The target is an ATP/GTP-binding protein from Streptomyces, and the site covers two helical stretches and the loop between them.

Target sequence: MTAVGNTQPFCVLMAGLPGSGKTTLSSALTARGFIRLCPDEEMFRRHGVYGIDFPRGIFPALERPVLEEISIELGEQLRSGQDVVIDHGFWTPDDRARWRAIATDAGATVALVYLEASHEELWSRVSKRNARHEADPNSIYFSESDLLRYRTRFVPPGADEPHLVYDGNPESVLKFLQQ

Starting minibinder, 77 residues: GLLDVIKRLVKEAAAQARRSGETILLIGYTRRYIVYVVAHYNDDGEFEVWVFVIRRSDKQLVYRKRIRDKNIEKFVA

A model of the two together, with the target as the first chain:
């Protein structure tokens, strides 16, 4: 809960690639009362396991309405006074600006949190997760070539895009939001 | 009914995808269900249609089907 007299809800958006720790941060924020919205979980519920139950080539088409519906849910939750975190890596400045606008239009204070990691760190985490995919049917398999391709499409937030570089401590995100 | 909605969307999505060469998503609704239909050329260059039926109340998948090119005409007949 925010301090007495502060009625503005908080919204956390993330910039990060697979393996960067988005779900870990999101879960920590949920423990502090944030509503977590996660496109990958919605995709699983509606369509099954990416690359197993349907081909990778139709994922972008199926994801569009999920992201649209989550953006509507984001606005509704924020207008109702709920703090929200979107467990999704927004790869481009245009996407991040669009989602920031949705949140600010709904009355929220927004933090864009950049989960920076080297390719080596990301691949280590992704390859470890890939090896355990049968123990977690929600796990999405990514090859190293997939990750390298994703890195070419990812545009990190620059100096002129307001953001917080994540230090691994969720309290830093909360402190940033309260400024 | 639900089957009629599915057949209509499959026919329309397939026609649009063949004309454009693009992946086409069409969404239809009944009282209880949402129907997603995706038509595309897959990585092998083969044309196919995917159908997903979702229960509106909880957004849970209740039916999923792949329709290969050779079966589309029969499916929508």
């Amino acid at each position: 809960m925010t301090a007495v007299g502060n009625t503005q809800p908080f919204c956390v958006l993330m910039a990060g690639l697979p393996g960067s720790g988005k779900t870990t941060l999101s879960s920590a924020l949920t423990a502090r009362g944030f509503i977590r919205l996660c496109p990958d979980e919605e995709m699983f519920r509606r369509h099954g396991v990416y690359g197993i139950d349907f081909p990778r080539g139709i994922f972008p088409a199926l994801e569009r309405p999920v992201l649209e519906e989550i953006s509507i849910e984001l606005g509704e939750q924020l207008r109702s006074g709920q703090d929200v975190v979107i467990d999704h890596g927004f790869w481009t400045p245009d996407d991040r600006a669009r989602w920031r606008a949705i949140a600010t239009d709904a009355g929220a204070t927004v933090a864009l949190v950049y989960l920076e990691a080297s390719h080596e760190e990301l691949w280590s985490r992704v390859s470890k997760r890939n090896a355990r995919h049968e123990a977690d049917p929600n796990s999405i398999y990514f090859s190293e070539s997939d990750l390298l391709r994703y890195r070419t499409r990812f545009v990190p937030p620059g100096a002129d895009e307001p953001h917080l570089v994540y230090d691994g401590n969720p309290e830093s995100v909360l402190k940033f939001l309260q400024q | 009914g639900l089957l009629d909605v599915i057949k209509r969307l499959v026919k329309e999505a397939a026609a649009q995808a063949r004309r454009s060469g693009e992946t086409i998503l069409l969404i239809g609704y009944t009282r209880r269900y949402i129907v997603y239909v995706v038509a595309h050329y897959n990585d092998d260059g083969e044309f196919e249609v995917w159908v997903f039926v979702i229960r509106r109340s909880d957004k849970q998948l209740v039916y999923r089907k792949r329709i290969r090119d050779k079966n589309i005409e029969k499916f929508v007949a």

All structures and binding effects here are model predictions, and experiments might show something different.

At the start, the binder's sheet lays Leu25, Ile27, Val38, His40, Trp50 and Phe52 against a largely nonpolar patch: target Phe54, Pro55, Ile58, Ala61, Leu62 and Pro65. A binder loop and nearby strands meet the polar border, formed by target Arg45, Arg46, His47, Asp53 and Glu69. Each step edits the reference, meaning the best design so far. Residues belong to the binder unless marked as the target's.

Step 1, Phe52→Trp + Leu61→Val, is predicted to be strongly affinity-reducing. In the reference, Phe52 sits among target His47, Phe54, Ile58 and Leu62, while loop residue Leu61 leans on target Arg46 and His47. The variant cannot be placed reliably, so its contacts are unknown. Tryptophan may be too large, or valine may distort the loop.

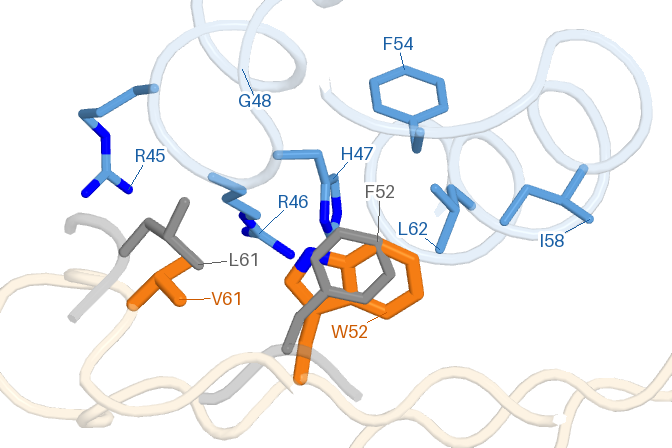
Phe52→Trp + Leu61→Val near target Arg46, His47 and Phe54, with old side chains gray, new ones orange and target residues blue. Here and below, any dashes link polar atoms that lie close in one sampled model; the text goes by what most predictions agree on, which may be fewer bonds.

Carrying Tyr36→Arg + Lys59→Glu + Leu61→Ile, the modelled complex in step 2 appears less stable than the reference. Tyr36 normally hydrogen-bonds to target Arg46, and Lys59 forms a salt bridge with target Glu69. No dependable pose emerges, but both pairings would become like-charged, a plausible source of repulsion.

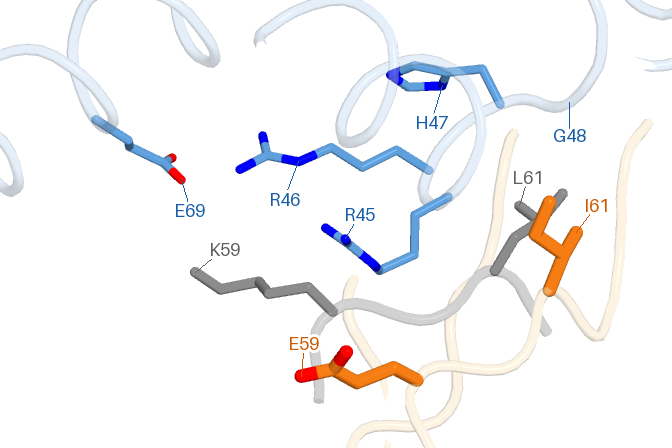
Leu61→Ile and Lys59→Glu beside target Arg45, Arg46, His47 and Glu69.

A quick pass on step 3, His40→Trp + Trp50→Glu + Asp58→Ser: it seems to hurt predicted binding badly. His40 touches target Ile58, and Trp50 spans target Asp53, Phe54, Pro55 and Ile58. The new geometry is uncertain, though glutamate would remove a broad ring and bring negative charge near target Asp53.

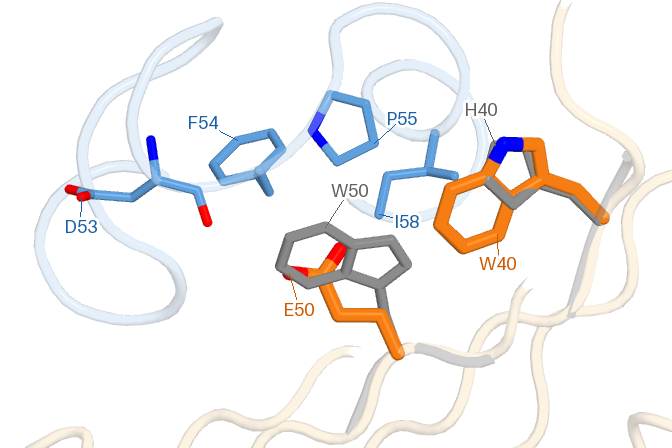
Trp50→Glu and His40→Trp laid onto the reference pose, by target Asp53, Phe54, Pro55 and Ile58.

So, step 4, Ile27→Ala + Phe52→Tyr + Gln60→Ile, versus the reference: the variant is expected to bind far more weakly. It has no trustworthy placement. Alanine could lose Ile27's contact with target Pro65, and tyrosine could push a hydroxyl into mostly nonpolar surroundings, but neither effect is isolated.

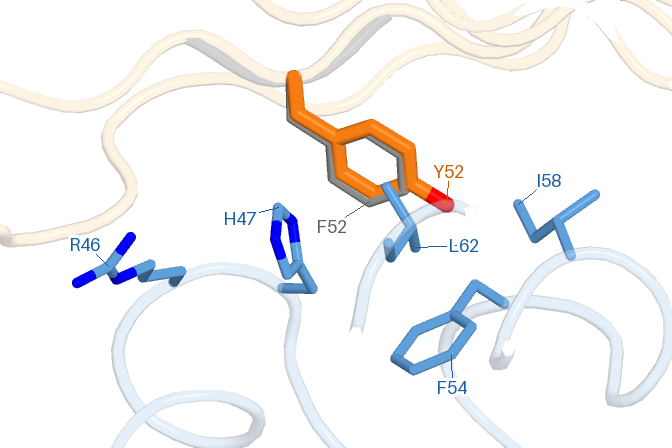
Phe52→Tyr overlaid on the reference pose, among target His47, Phe54, Ile58 and Leu62.

Between the reference and step 5's Ile54→Gln + Arg64→Met, the better predicted binder is the reference, by far. Ile54 rests against target Arg46. Arg64, on the fourth strand, holds target Asp53 through a salt bridge and a hydrogen bond to its backbone. The variant's pose is unresolved, but methionine could replace neither interaction.

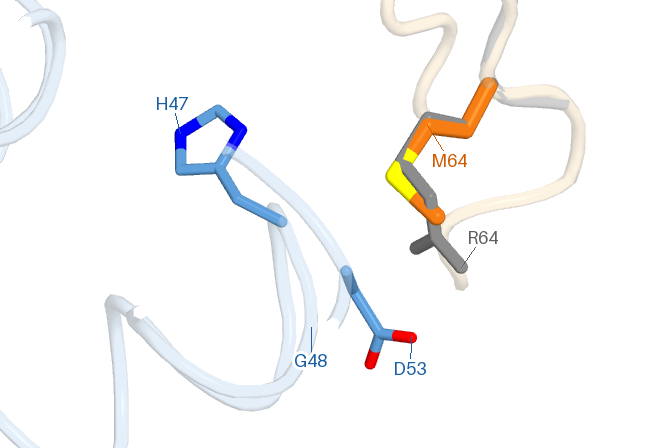
Arg64→Met on the reference pose, with target His47, Gly48 and Asp53.

Step 6, Tyr33→Phe + Asp58→Met, is computed to be affinity-enhancing and becomes the reference. Position 33, on the second strand, has no lasting target contact with either residue, and loop position 58 only grazes target Arg45 before and after. The contacts do not explain this gain.

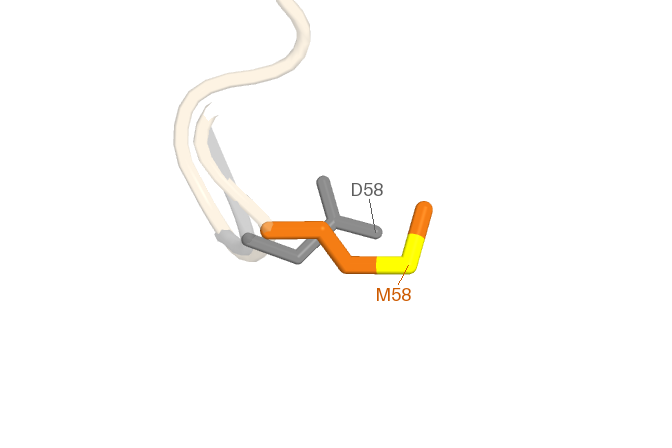
Asp58→Met, with no target residue close enough to draw.

With Leu25→Ser + Ile27→Val + Glu48→Arg in step 7, the modelled complex looks much less stable. On the first strand, Leu25 covers target Ala61 and Pro65, and Ile27 shares that proline, whereas Glu48 hardly reaches target Pro55. Shorter side chains probably uncover this nonpolar surface, although there is no reliable structure to check.

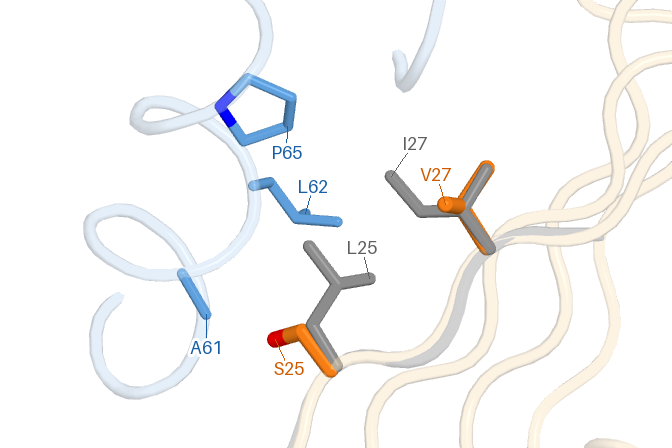
Leu25→Ser and Ile27→Val superimposed on the reference pose, facing target Ala61, Leu62 and Pro65.

A first look at step 8, Glu12→Arg + Tyr36→Asp + Met58→Asp: it seems to help predicted binding, and all three edits carry forward. Position 36 trades a hydrogen bond to target Arg46 and packing against target His47 for a hydrogen bond to that histidine. A small polar residue may suit this border, but the credit cannot be separated. Helix position 12 still makes no steady contact, and position 58 still just brushes target Arg45.

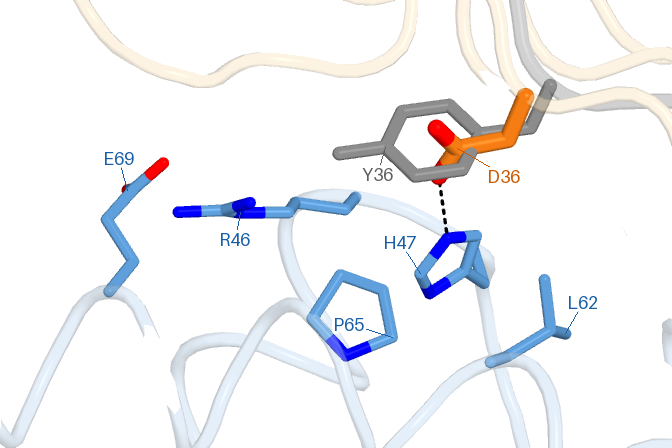
Tyr36→Asp with target Arg46, His47, Leu62 and Pro65.

Step 9 sets Lys59→Asp + Arg64→Ile against the reference, and the variant is predicted to bind much more weakly. The edits remove the positive partners of target Glu69 and Asp53. Losing both salt bridges is a likely explanation, with no credible bound arrangement to confirm it.

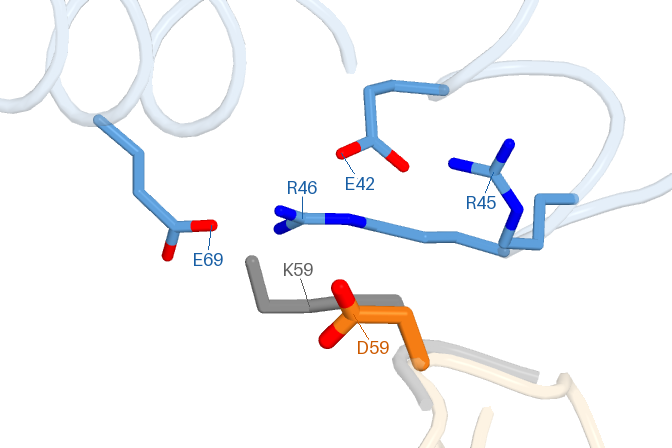
Lys59→Asp laid onto the reference pose, near target Glu42, Arg45, Arg46 and Glu69.

Of the reference and step 10's Asp36→Leu + Trp50→Lys, the prediction heavily favors the reference. Leucine cannot keep the side-chain hydrogen bond to target His47, and lysine lacks the flat face that Trp50 presents to the target loop. Either could matter, and the variant's placement is uncertain.

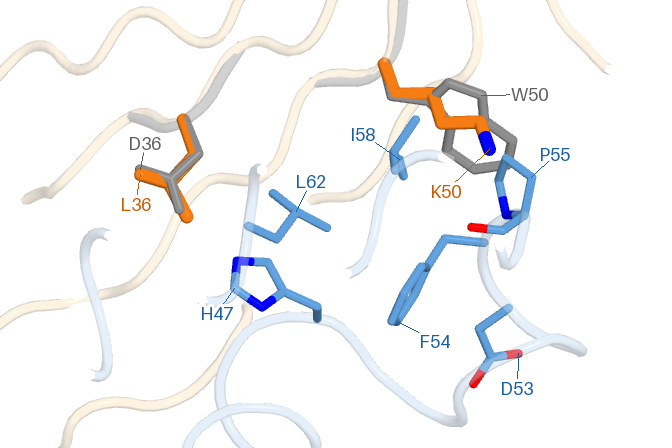
Trp50→Lys and Asp36→Leu on the reference pose, with target His47, Asp53, Phe54 and Pro55.

Step 11, Phe52→Pro + Arg64→Pro, is computed to be sharply affinity-reducing. It removes both the ring beside target Phe54 and the charge paired with target Asp53, leaving no convincing pose. Proline also lacks a backbone NH, so the sheet itself may suffer.

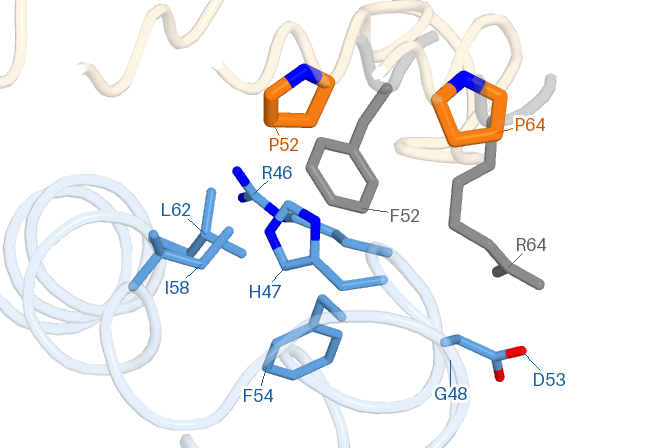
Phe52→Pro + Arg64→Pro near target His47, Asp53, Phe54 and Leu62.

Carrying Asp36→Gln + Leu61→Gly, step 12's modelled complex appears more stable, making this the new reference. Gln36 keeps the hydrogen bond to target His47. Gly61 gives up leucine's packing against target Arg46 and His47 but retains its backbone-to-backbone hydrogen bond with target Arg45. Meanwhile, Lys59 gains packing against target Arg46, and Gln60 gains a hydrogen bond to the backbone of target Arg45. Glycine's flexibility may let the loop settle better, though glutamine could contribute too.

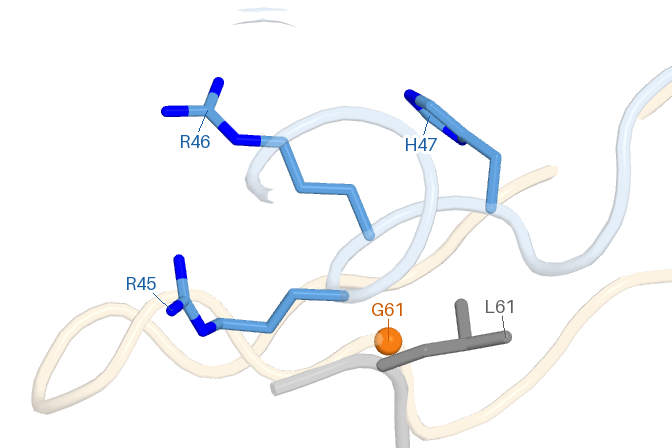
Leu61→Gly beside target Arg45, Arg46 and His47.

A quick check of step 13, Gln36→Asp + Lys70→Glu: it seems binding-neutral in the prediction, so the reference stays. Asp36 touches target His47 without the hydrogen bond, and helix position 70 has no persistent contact either way. That bond may therefore be dispensable.

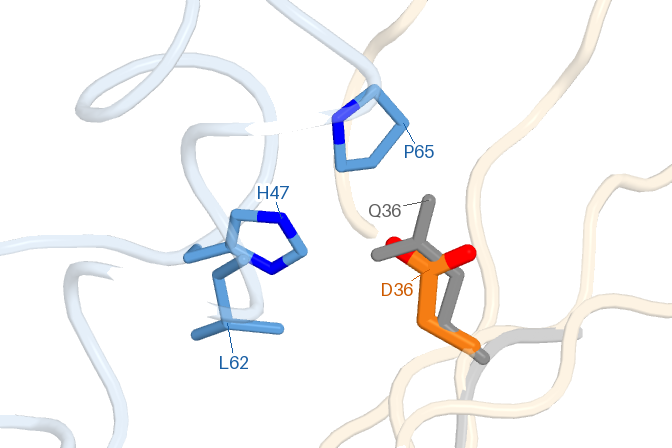
Gln36→Asp with target His47, Leu62 and Pro65.

So, step 14, Phe52→Gln + Gln60→Tyr, versus the reference: the variant is expected to bind more weakly. Gln52 hydrogen-bonds to target His47 but abandons target Phe54, Ile58 and Leu62. Tyr60 lies against target Arg45 instead of bonding to its backbone. Gln36 also loses its hydrogen bond, and Arg64's packing shifts from target Asp53 to target His47. The new polar contact apparently cannot repay these losses.

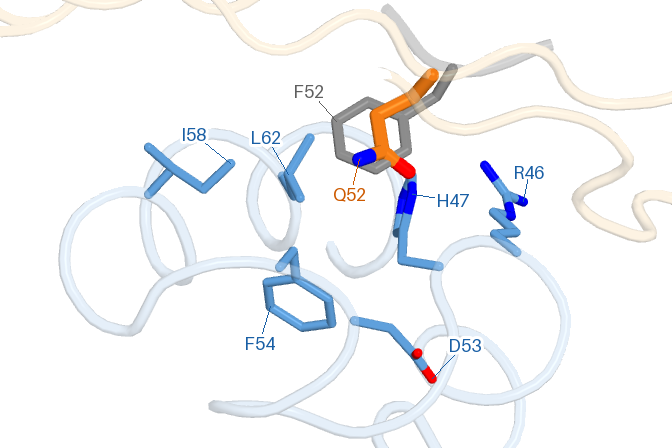
Phe52→Gln among target His47, Phe54, Ile58 and Leu62.

Comparing the reference with step 15's Glu48→Val + Trp50→Val + Gly61→Glu, the reference is much the better predicted binder. Valine probably cannot cover target Asp53, Phe54, Pro55 and Ile58 as Trp50 does, and glutamate may restrict the binder loop. Both ideas stay tentative without a settled pose.

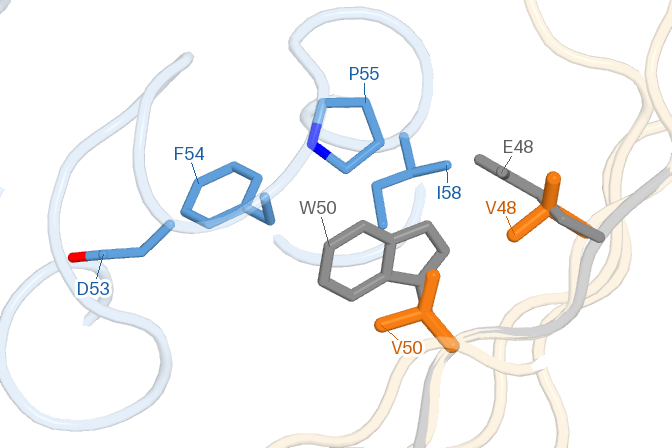
Trp50→Val and Glu48→Val overlaid on the reference pose, by target Asp53, Phe54, Pro55 and Ile58.

Step 16, Gln36→Asp + Lys65→Arg, is predicted to be affinity-neutral and is not kept. Asp36 again touches target His47 without hydrogen bonding, Lys59 loses its packing against target Arg46, and position 65 makes no steady contact. These losses appear tolerable.

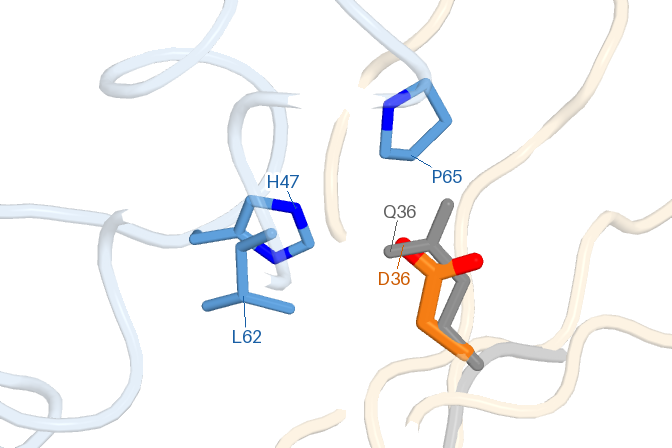
Gln36→Asp facing target His47, Leu62 and Pro65.

The best design overall comes from step 12 and differs from the start by Glu12→Arg + Tyr33→Phe + Tyr36→Gln + Leu61→Gly. It is predicted to bind far better than the start, with a confidently modelled interface.

Final sequence: GLLDVIKRLVKRAAAQARRSGETILLIGYTRRFIVQVVAHYNDDGEFEVWVFVIRRSDKQGVYRKRIRDKNIEKFVA

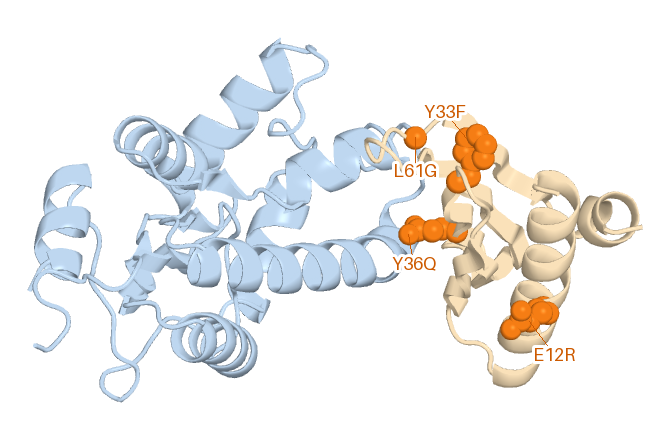
The final complex, with target pale blue, binder pale orange and side chains that differ from the start as orange spheres.

For this target, the predictions favor an aromatic center of Trp50 and Phe52 against target Phe54 and Ile58, with nonpolar Leu25, Ile27 and Val38 continuing along the target helix. At the border, they favor positive Arg64 and Lys59 opposite target Asp53 and Glu69. Glutamine or aspartate suits position 36 beside target His47, and a Gln60–Gly61 loop supplies hydrogen bonds to the backbone of target Arg45.

Because the edits came in groups, each single-position preference is an inference. With that caveat, the predictions argue against replacing either central aromatic, shrinking the first strand's nonpolar side chains, removing the salt-bridging charges, or putting proline in the contacting strands.